Designing a nanobody against an archaeal CRM domain-containing protein

This site posed a mixed chemical problem. Its helices presented acidic side chains beside a histidine and some hydrophobic patches, while the adjoining loops offered exposed backbone. A binder had to cover the nonpolar parts while finding partners for the polar groups it took out of water.

The target was a CRM domain-containing protein from Archaea, possibly just one domain of it, with this sequence: MMDKVVLGRLALDIPVSVQVGKNGISDALLKELGILLKKRKLIKVRLLRSFLGTSEKKETIEHLATVTQSQVVFARGNTFALYREKL

The starting design was a 126-residue nanobody: QVQLVESGGGSVQAGGSLRLSCAASGNTIGIYAMGWFRQAPGKEREGVAALLTYNGKTYYADSVKGRFTVSLDNAKNTVYLQMNSLKPEDTALYYCAAGKTPTRNNKLSPSSYNYWGQGTQVTVSA

The two are predicted to dock like this:
Amino acid sequence: MMDKVVLGRLALDIPVSVQVGKNGISDALLKELGILLKKRKLIKVRLLRSFLGTSEKKETIEHLATVTQSQVVFARGNTFALYREKL
Amino acid sequence: QVQLVESGGGSVQAGGSLRLSCAASGNTIGIYAMGWFRQAPGKEREGVAALLTYNGKTYYADSVKGRFTVSLDNAKNTVYLQMNSLKPEDTALYYCAAGKTPTRNNKLSPSSYNYWGQGTQVTVSA
Repeated sequence: MMDKVVLGRLALDIPVSVQVGKNGISDALLKELGILLKKRKLIKVRLLRSFLGTSEKKETIEHLATVTQSQVVFARGNTFALYREKL
Repeated sequence: QVQLVESGGGSVQAGGSLRLSCAASGNTIGIYAMGWFRQAPGKEREGVAALLTYNGKTYYADSVKGRFTVSLDNAKNTVYLQMNSLKPEDTALYYCAAGKTPTRNNKLSPSSYNYWGQGTQVTVSA
């Protein structure tokens, strides 16, 4: 098990792997997140302005973490990182 | 996509109770919120109750607080509306709705929902 502080620090150094735009929380997005979390465990996601124009940031982050069975280990501005310890 | 099927509507005397059910099928994993709406003849559709799937938080219209309870059975992908102390003013066609994206609109706004059932009639006689 890795410390949340360590995971947050690691997330600073990784690139954004997934962006969420005008298509919102699609089934394709959820599938992509699942695949990336299984493969990499730690991923960084950006919420684009086209998404945030109509959608709530905090609830989106929590909803995505719940649906993907992951935890939020970093959140700053419109970017956050999800970590899934179990495969 | 998501399909929603309501059931449990009917006629009841004022003061009575009914329980509505809404079964969700199709691609349900990403559902963020489920809600109940109603529309009486000549009126606009109004939000009655809503539930967020990720944290279980519920929302109610002032007109039904204390009388109606929304709940979710995750195992059956079914949301319920328990309606107690029914009044003639509750007479309406009741719709189930689901949304997959947290919108900025309030949770009782129709614009927060993308998928809709066909509705089930509730009639409350004096």

All structures and binding effects here were computed, and none has been checked by experiment. Residues are numbered sequentially along each chain, not by an antibody scheme.

In the starting model, the binder's CDR1 met target D27, E59 and H63, and Y54 of CDR2 lay against target E62, H63 and T66. CDR3 ran along target I25 and the stretch from F51 to T60, with binder K100 and K107 forming salt bridges to target D27 and E59, respectively.

Trial 1. With N106G and S112A, both in CDR3, the design was predicted to bind better than the start. Neither position made steady contact with the target before or after, and binder P102 actually lost its packing on target H63, so the contacts did not explain the gain. Glycine can adopt backbone angles that strain most residues and may have eased the loop's shape, but the changes were not tested separately. Both were carried forward in what became the current lead.

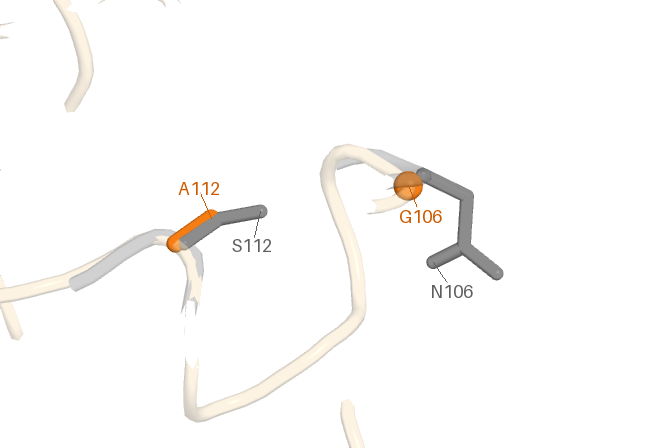
N106G and S112A, with no target residue near enough to draw; in the close-ups, old side chains are gray, new ones orange and target residues blue. Here and below, any dashes link polar atoms that lie close in one sampled model; the description keeps to bonds found in a majority of the models.

Trial 2. I31V in CDR1 and K107Q in CDR3 sent computed binding far down. Position 31 only grazed target H63 as either residue. Neutral glutamine at 107 gave up the salt bridge to target E59 and made no steady contact in its place. Binder Y32 also lost its hold on E59, and binder Y54 its packing on target E62, while new contacts with target H63 did not compensate. Removing a positive charge from this acidic helix was the likelier cause, and the current lead stayed.

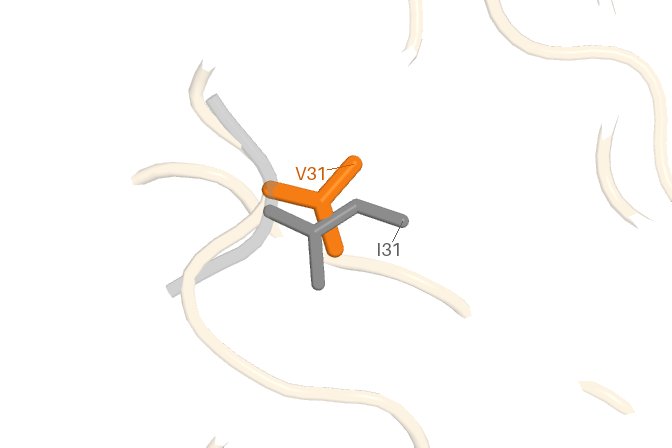
I31V, with no target residue close enough to be shown.

Trial 3. Y32F in CDR1 together with T103R in CDR3 was favored by the calculation. Phenylalanine kept the ring packing on target E59 and H63 but gave up tyrosine's hydrogen bond to E59. That bond may have been worth little, since a hydroxyl must shed water to make it. At 103, threonine had only brushed target T54, S55 and E56, whereas the longer arginine hydrogen-bonded to T54 and S55. Either change could have supplied the gain, and both entered the current lead.

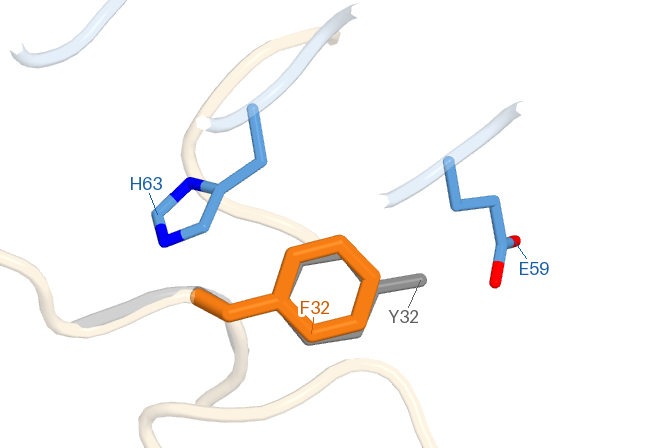
Y32F beside target E59 and H63.

Trial 4. For L52Y in CDR2 with R103T in CDR3, the predicted effect was strongly negative. Binder position 52 made only marginal contact with target E59 as leucine or tyrosine. Threonine at 103 lost the hydrogen bonds to target T54 and S55, and binder K107 lost its salt bridge to E59. The bulkier tyrosine may have disturbed that pairing, though this trial could not divide the blame. Neither change was kept.

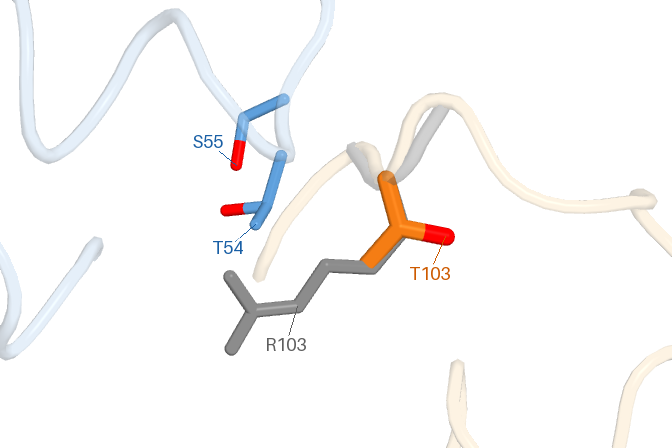
R103T next to target T54 and S55.

Trial 5. N27K and F32L, both in CDR1, made the design much less likely to bind, by the model. In the current lead, binder N27 hydrogen-bonded to target D27 and binder F32 packed on target E59 and H63. The variant could not be placed reliably, so its contacts were unknown. Lysine might seem a natural partner for aspartate, but any benefit did not survive in combination with the loss of the flat ring at 32. The pair was discarded.

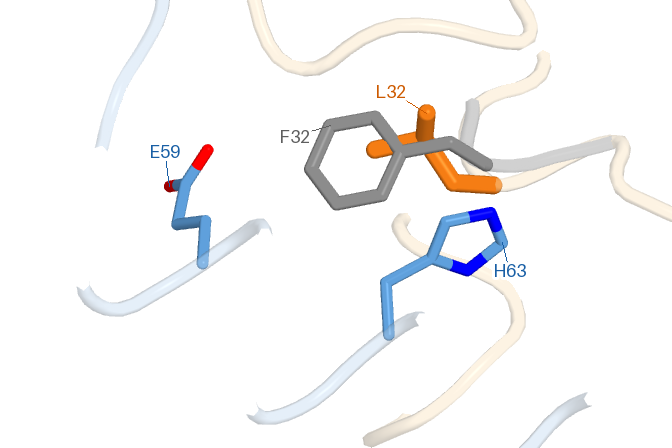
F32L with target E59 and H63.

Trial 6. G99Q, alone in CDR3, raised computed binding. Neither glycine nor glutamine had steady contact with the target. Further along the loop, binder R104 gained a hydrogen bond to the backbone of target G53 and stopped packing on target T54 and S55. The effect therefore looked indirect, perhaps because replacing a flexible glycine steadied CDR3 in a useful shape. Q99 joined the current lead.

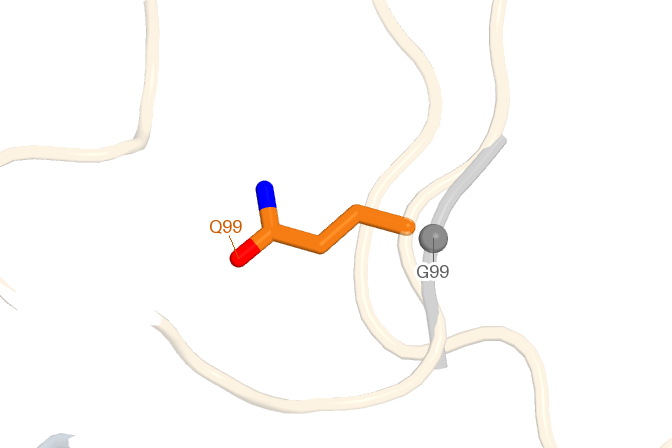
G99Q, with no target residue within drawing range.

Trial 7. The variant carrying I29S in CDR1 and Y54V in CDR2 was predicted to bind worse. Position 29 stayed at the fringe of target V67. At binder position 54, tyrosine had spanned target E62, H63 and T66, but valine reached only T66. Binder K100 and P102 picked up contacts with H63, without rescuing the design. A short branched side chain probably covered too little of the helix, although serine at 29 could also have loosened CDR1. The current lead was retained.

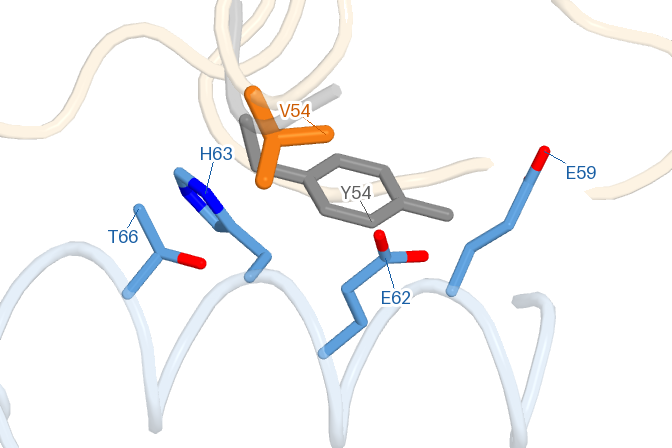
Y54V facing target E59, E62, H63 and T66.

Trial 8. Y54F in CDR2 and P102A in CDR3 were strongly disfavored by the calculation. Phenylalanine preserved the packing on target E62, H63 and T66 and added E59. Proline had packed on target E59 and T60 and shared a backbone hydrogen bond with target E56, whereas alanine merely brushed target I25. Binder T101 lost its bond to the I25 backbone and its packing on target F51, and binder R103 let go of target S55. New hydrogen bonds to target K22, E59 and E62 did not make up for this. The pattern suggested that proline's rigid ring had held CDR3 in register, and both changes were dropped.

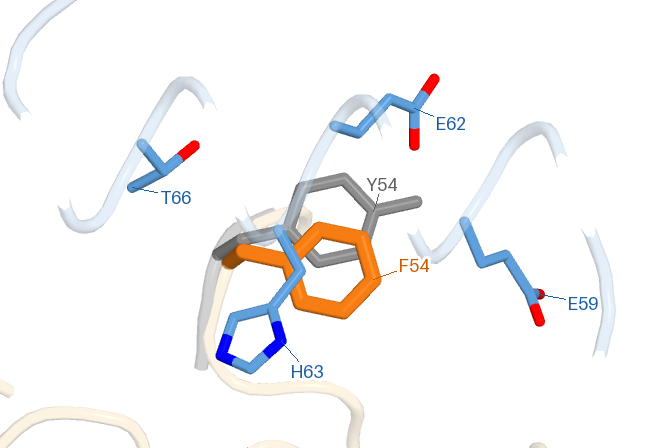
Y54F against target E59, E62, H63 and T66.

Trial 9. Computed binding fell sharply with I29D and F32L in CDR1. Binder I29 had been only just in reach of target V67, while binder F32 had rested on target E59 and H63. No trustworthy bound arrangement emerged for the variant. Leucine at 32 had now accompanied this result twice, hinting that hydrophobicity could not replace an aromatic ring. However, aspartate also brought negative charge toward an acidic site. The current lead stood.

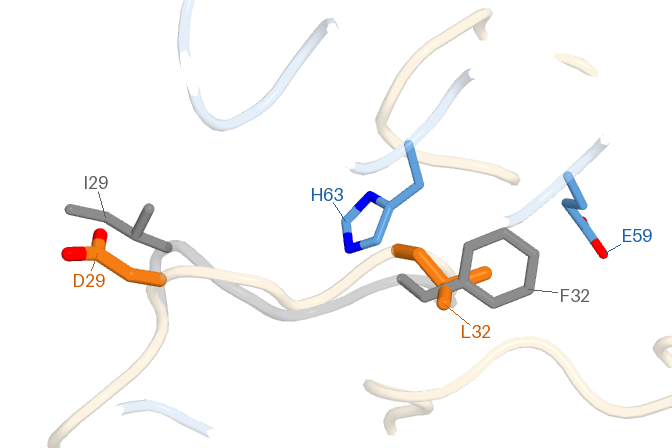
F32L and I29D, shown with target E59 and H63.

Trial 10. F32Y and R103T, which restored the starting residues at both positions, had a negative predicted effect. Tyrosine regained its hydrogen bond to target E59 and kept the packing on E59 and H63, while threonine lost arginine's bonds to target T54 and S55. Extra contacts appeared elsewhere with target H63 and T54, to no net benefit. This confirmed the preference seen in trial 3, now with Q99 present, so F32 and R103 stayed.

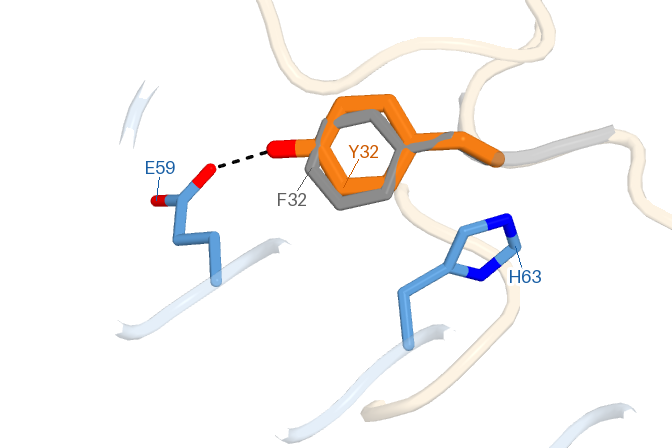
F32Y alongside target E59 and H63.

Trial 11. With Y54R in CDR2 and P102F in CDR3, binding became far less likely, by the model. Binder Y54 had covered target E62, H63 and T66, and binder P102 had sat closely against target E56, E59 and T60. The variant's placement was too uncertain to read contacts from. Phenylalanine may have been too large for proline's spot and would have removed its backbone restraint, while arginine sacrificed the ring at 54. Neither was adopted.

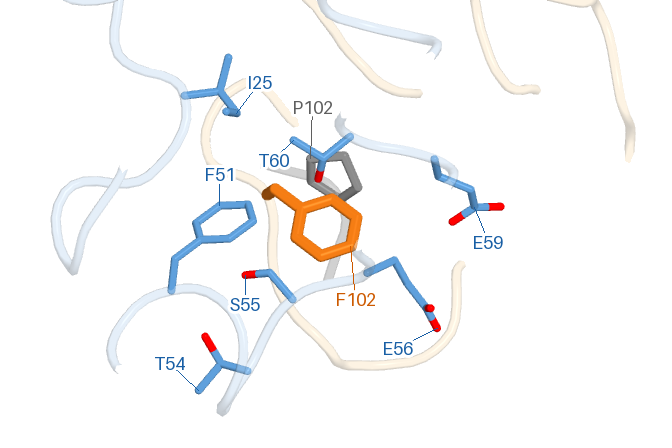
P102F, with the variant laid onto the earlier design's pose, among target I25, F51, T54, S55, E56, E59 and T60.

Trial 12. F32H in CDR1 plus R104T in CDR3 was predicted to bind much worse. Histidine hydrogen-bonded to target E59 and packed on target H63, but no longer packed on E59. Arginine at 104 had bonded to the backbone of target L52, G53 and S55, where a helix ends and carbonyls typically need donors. Threonine kept the main-chain bond to target T54, added another bond to that backbone and packed locally, but lost arginine's wider network. Both substitutions plausibly cost something, and the current lead remained.

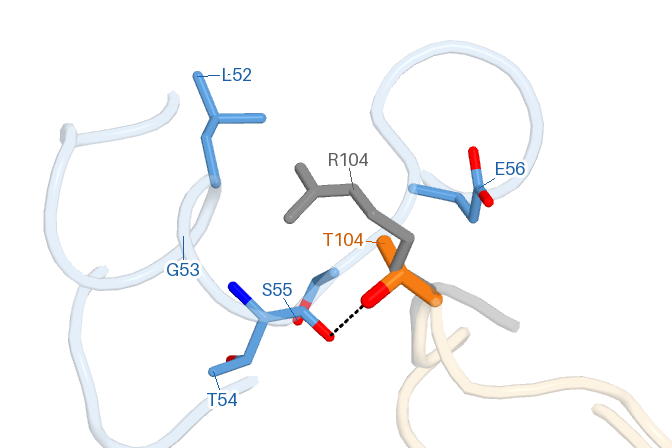
R104T near target L52, G53, T54, S55 and E56.

Trial 13. The calculation disfavored K100N with R104D, both in CDR3. Asparagine traded the salt bridge to target D27 for hydrogen bonds to the target I25 backbone and to H63, and it packed on I25 as binder T101 ceased to. Binder Q1 gained a bond to D27. Aspartate at 104 kept the main-chain bond to target T54 and packed on T54, S55 and E56, but lost the bonds to the L52, G53 and S55 backbone. Removing positive charge and adding negative charge probably suited this surface poorly, though the penalty was smaller than in trial 12. The changes were not kept.

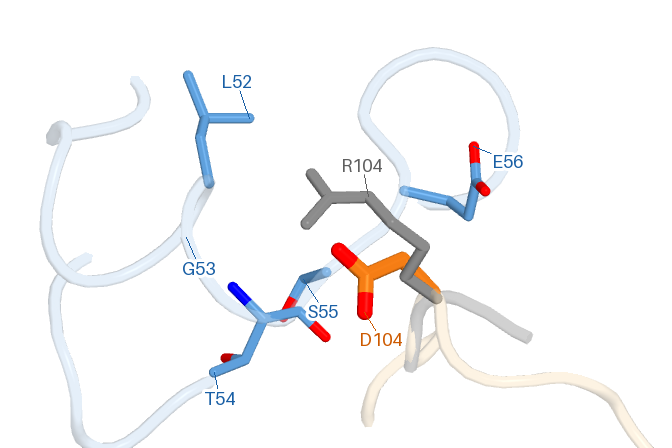
R104D near target L52, G53, T54, S55 and E56.

Trial 14. F32Y in CDR1 and R103Y in CDR3 lowered computed binding. Tyrosine at 32 again added a hydrogen bond to target E59. Tyrosine at 103 packed on target T54 in place of arginine's bonds to T54 and S55, and binder R104 gained a salt bridge to target E56. As in trial 10, restoring the hydroxyl at 32 accompanied a decline, but once more position 103 had changed too. The current lead held.

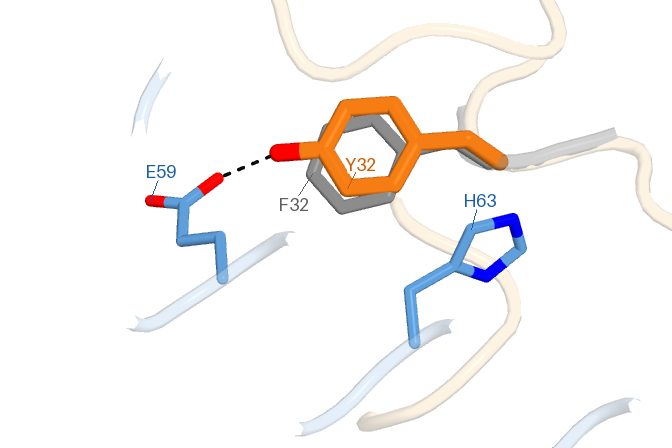
F32Y with target E59 and H63 drawn.

Trial 15. The predicted effect of G30Y in CDR1 with Y54T in CDR2 was large and negative. Tyrosine at 30 kept glycine's backbone hydrogen bond to target H63 and added packing on target L30. Threonine at binder position 54 still touched target H63 and T66 but lost E62. As with valine, a small residue there seemed to cover the helix poorly, and replacing glycine may also have strained CDR1. Both changes were set aside.

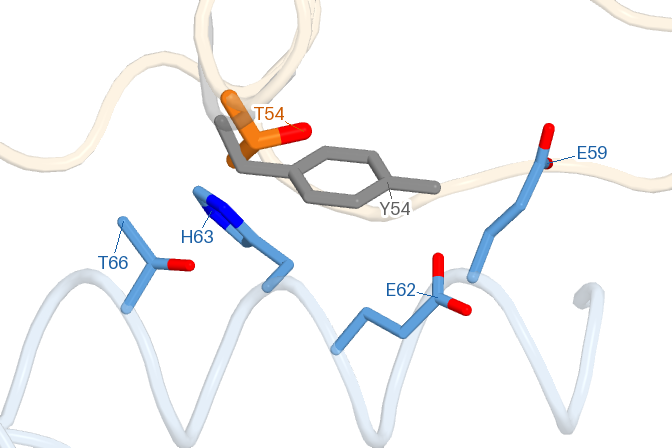
Y54T opposite target E59, E62, H63 and T66.

Trial 16. R103L, alone in CDR3, left computed binding about the same. Leucine lost the hydrogen bonds to target T54 and S55 and only skimmed that area. Meanwhile, binder P102 packed on target H63 and binder R104 formed a salt bridge with target E56. Arginine's bonds were thus replaceable, perhaps because its neighbors compensated. By inference, F32 may have mattered more in trial 3, though it was never tested alone. R103 stayed in the current lead.

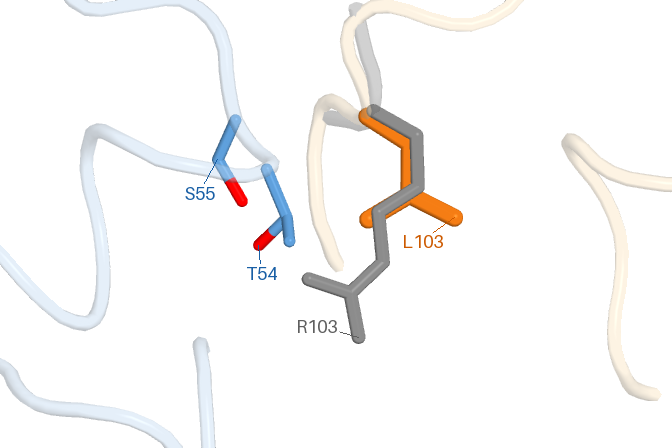
R103L beside target T54 and S55.

The best design overall came from trial 6 and carried Y32F, G99Q, T103R, N106G and S112A. It was predicted to bind far better than the start, with a confidently modelled interface. Its sequence was: QVQLVESGGGSVQAGGSLRLSCAASGNTIGIFAMGWFRQAPGKEREGVAALLTYNGKTYYADSVKGRFTVSLDNAKNTVYLQMNSLKPEDTALYYCAAQKTPRRNGKLSPSAYNYWGQGTQVTVSA

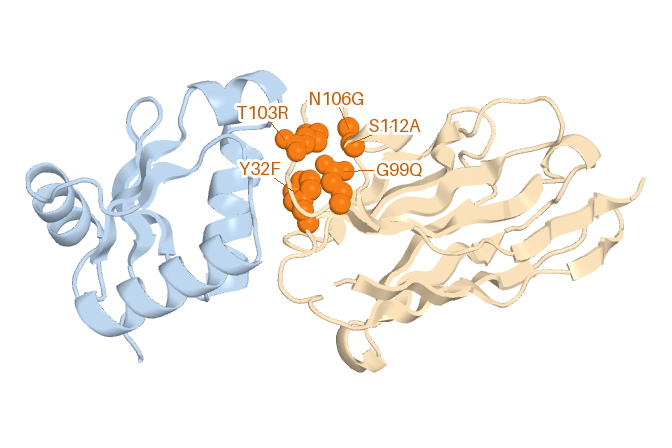
The whole final complex, with the target in pale blue, the binder in pale orange and side chains that differ from the start as orange spheres.

For this target, the predictions favored aromatic rings on the acidic helix: binder F32 over target E59 and H63, and binder Y54 over target E62, H63 and T66. In CDR3 they favored compact, rigid P102, with T101 against target I25 and F51, and a long hydrogen-bond donor, R104, at the backbone of target L52 to S55. The favored design also paired binder K100 and N27 with target D27, and binder K107 with target E59. Position 103 accepted arginine or leucine, and Q99 helped without steady contact of its own.

The predictions argued against leucine or histidine at 32, small side chains at 54, replacing P102, and stripping positive charge from 100, 104 or 107. Those warnings all came from paired changes, so the individual assignments remain inferences. New contacts alone were a poor guide, and the favored designs kept the ring packing and the CDR3 backbone bonds together.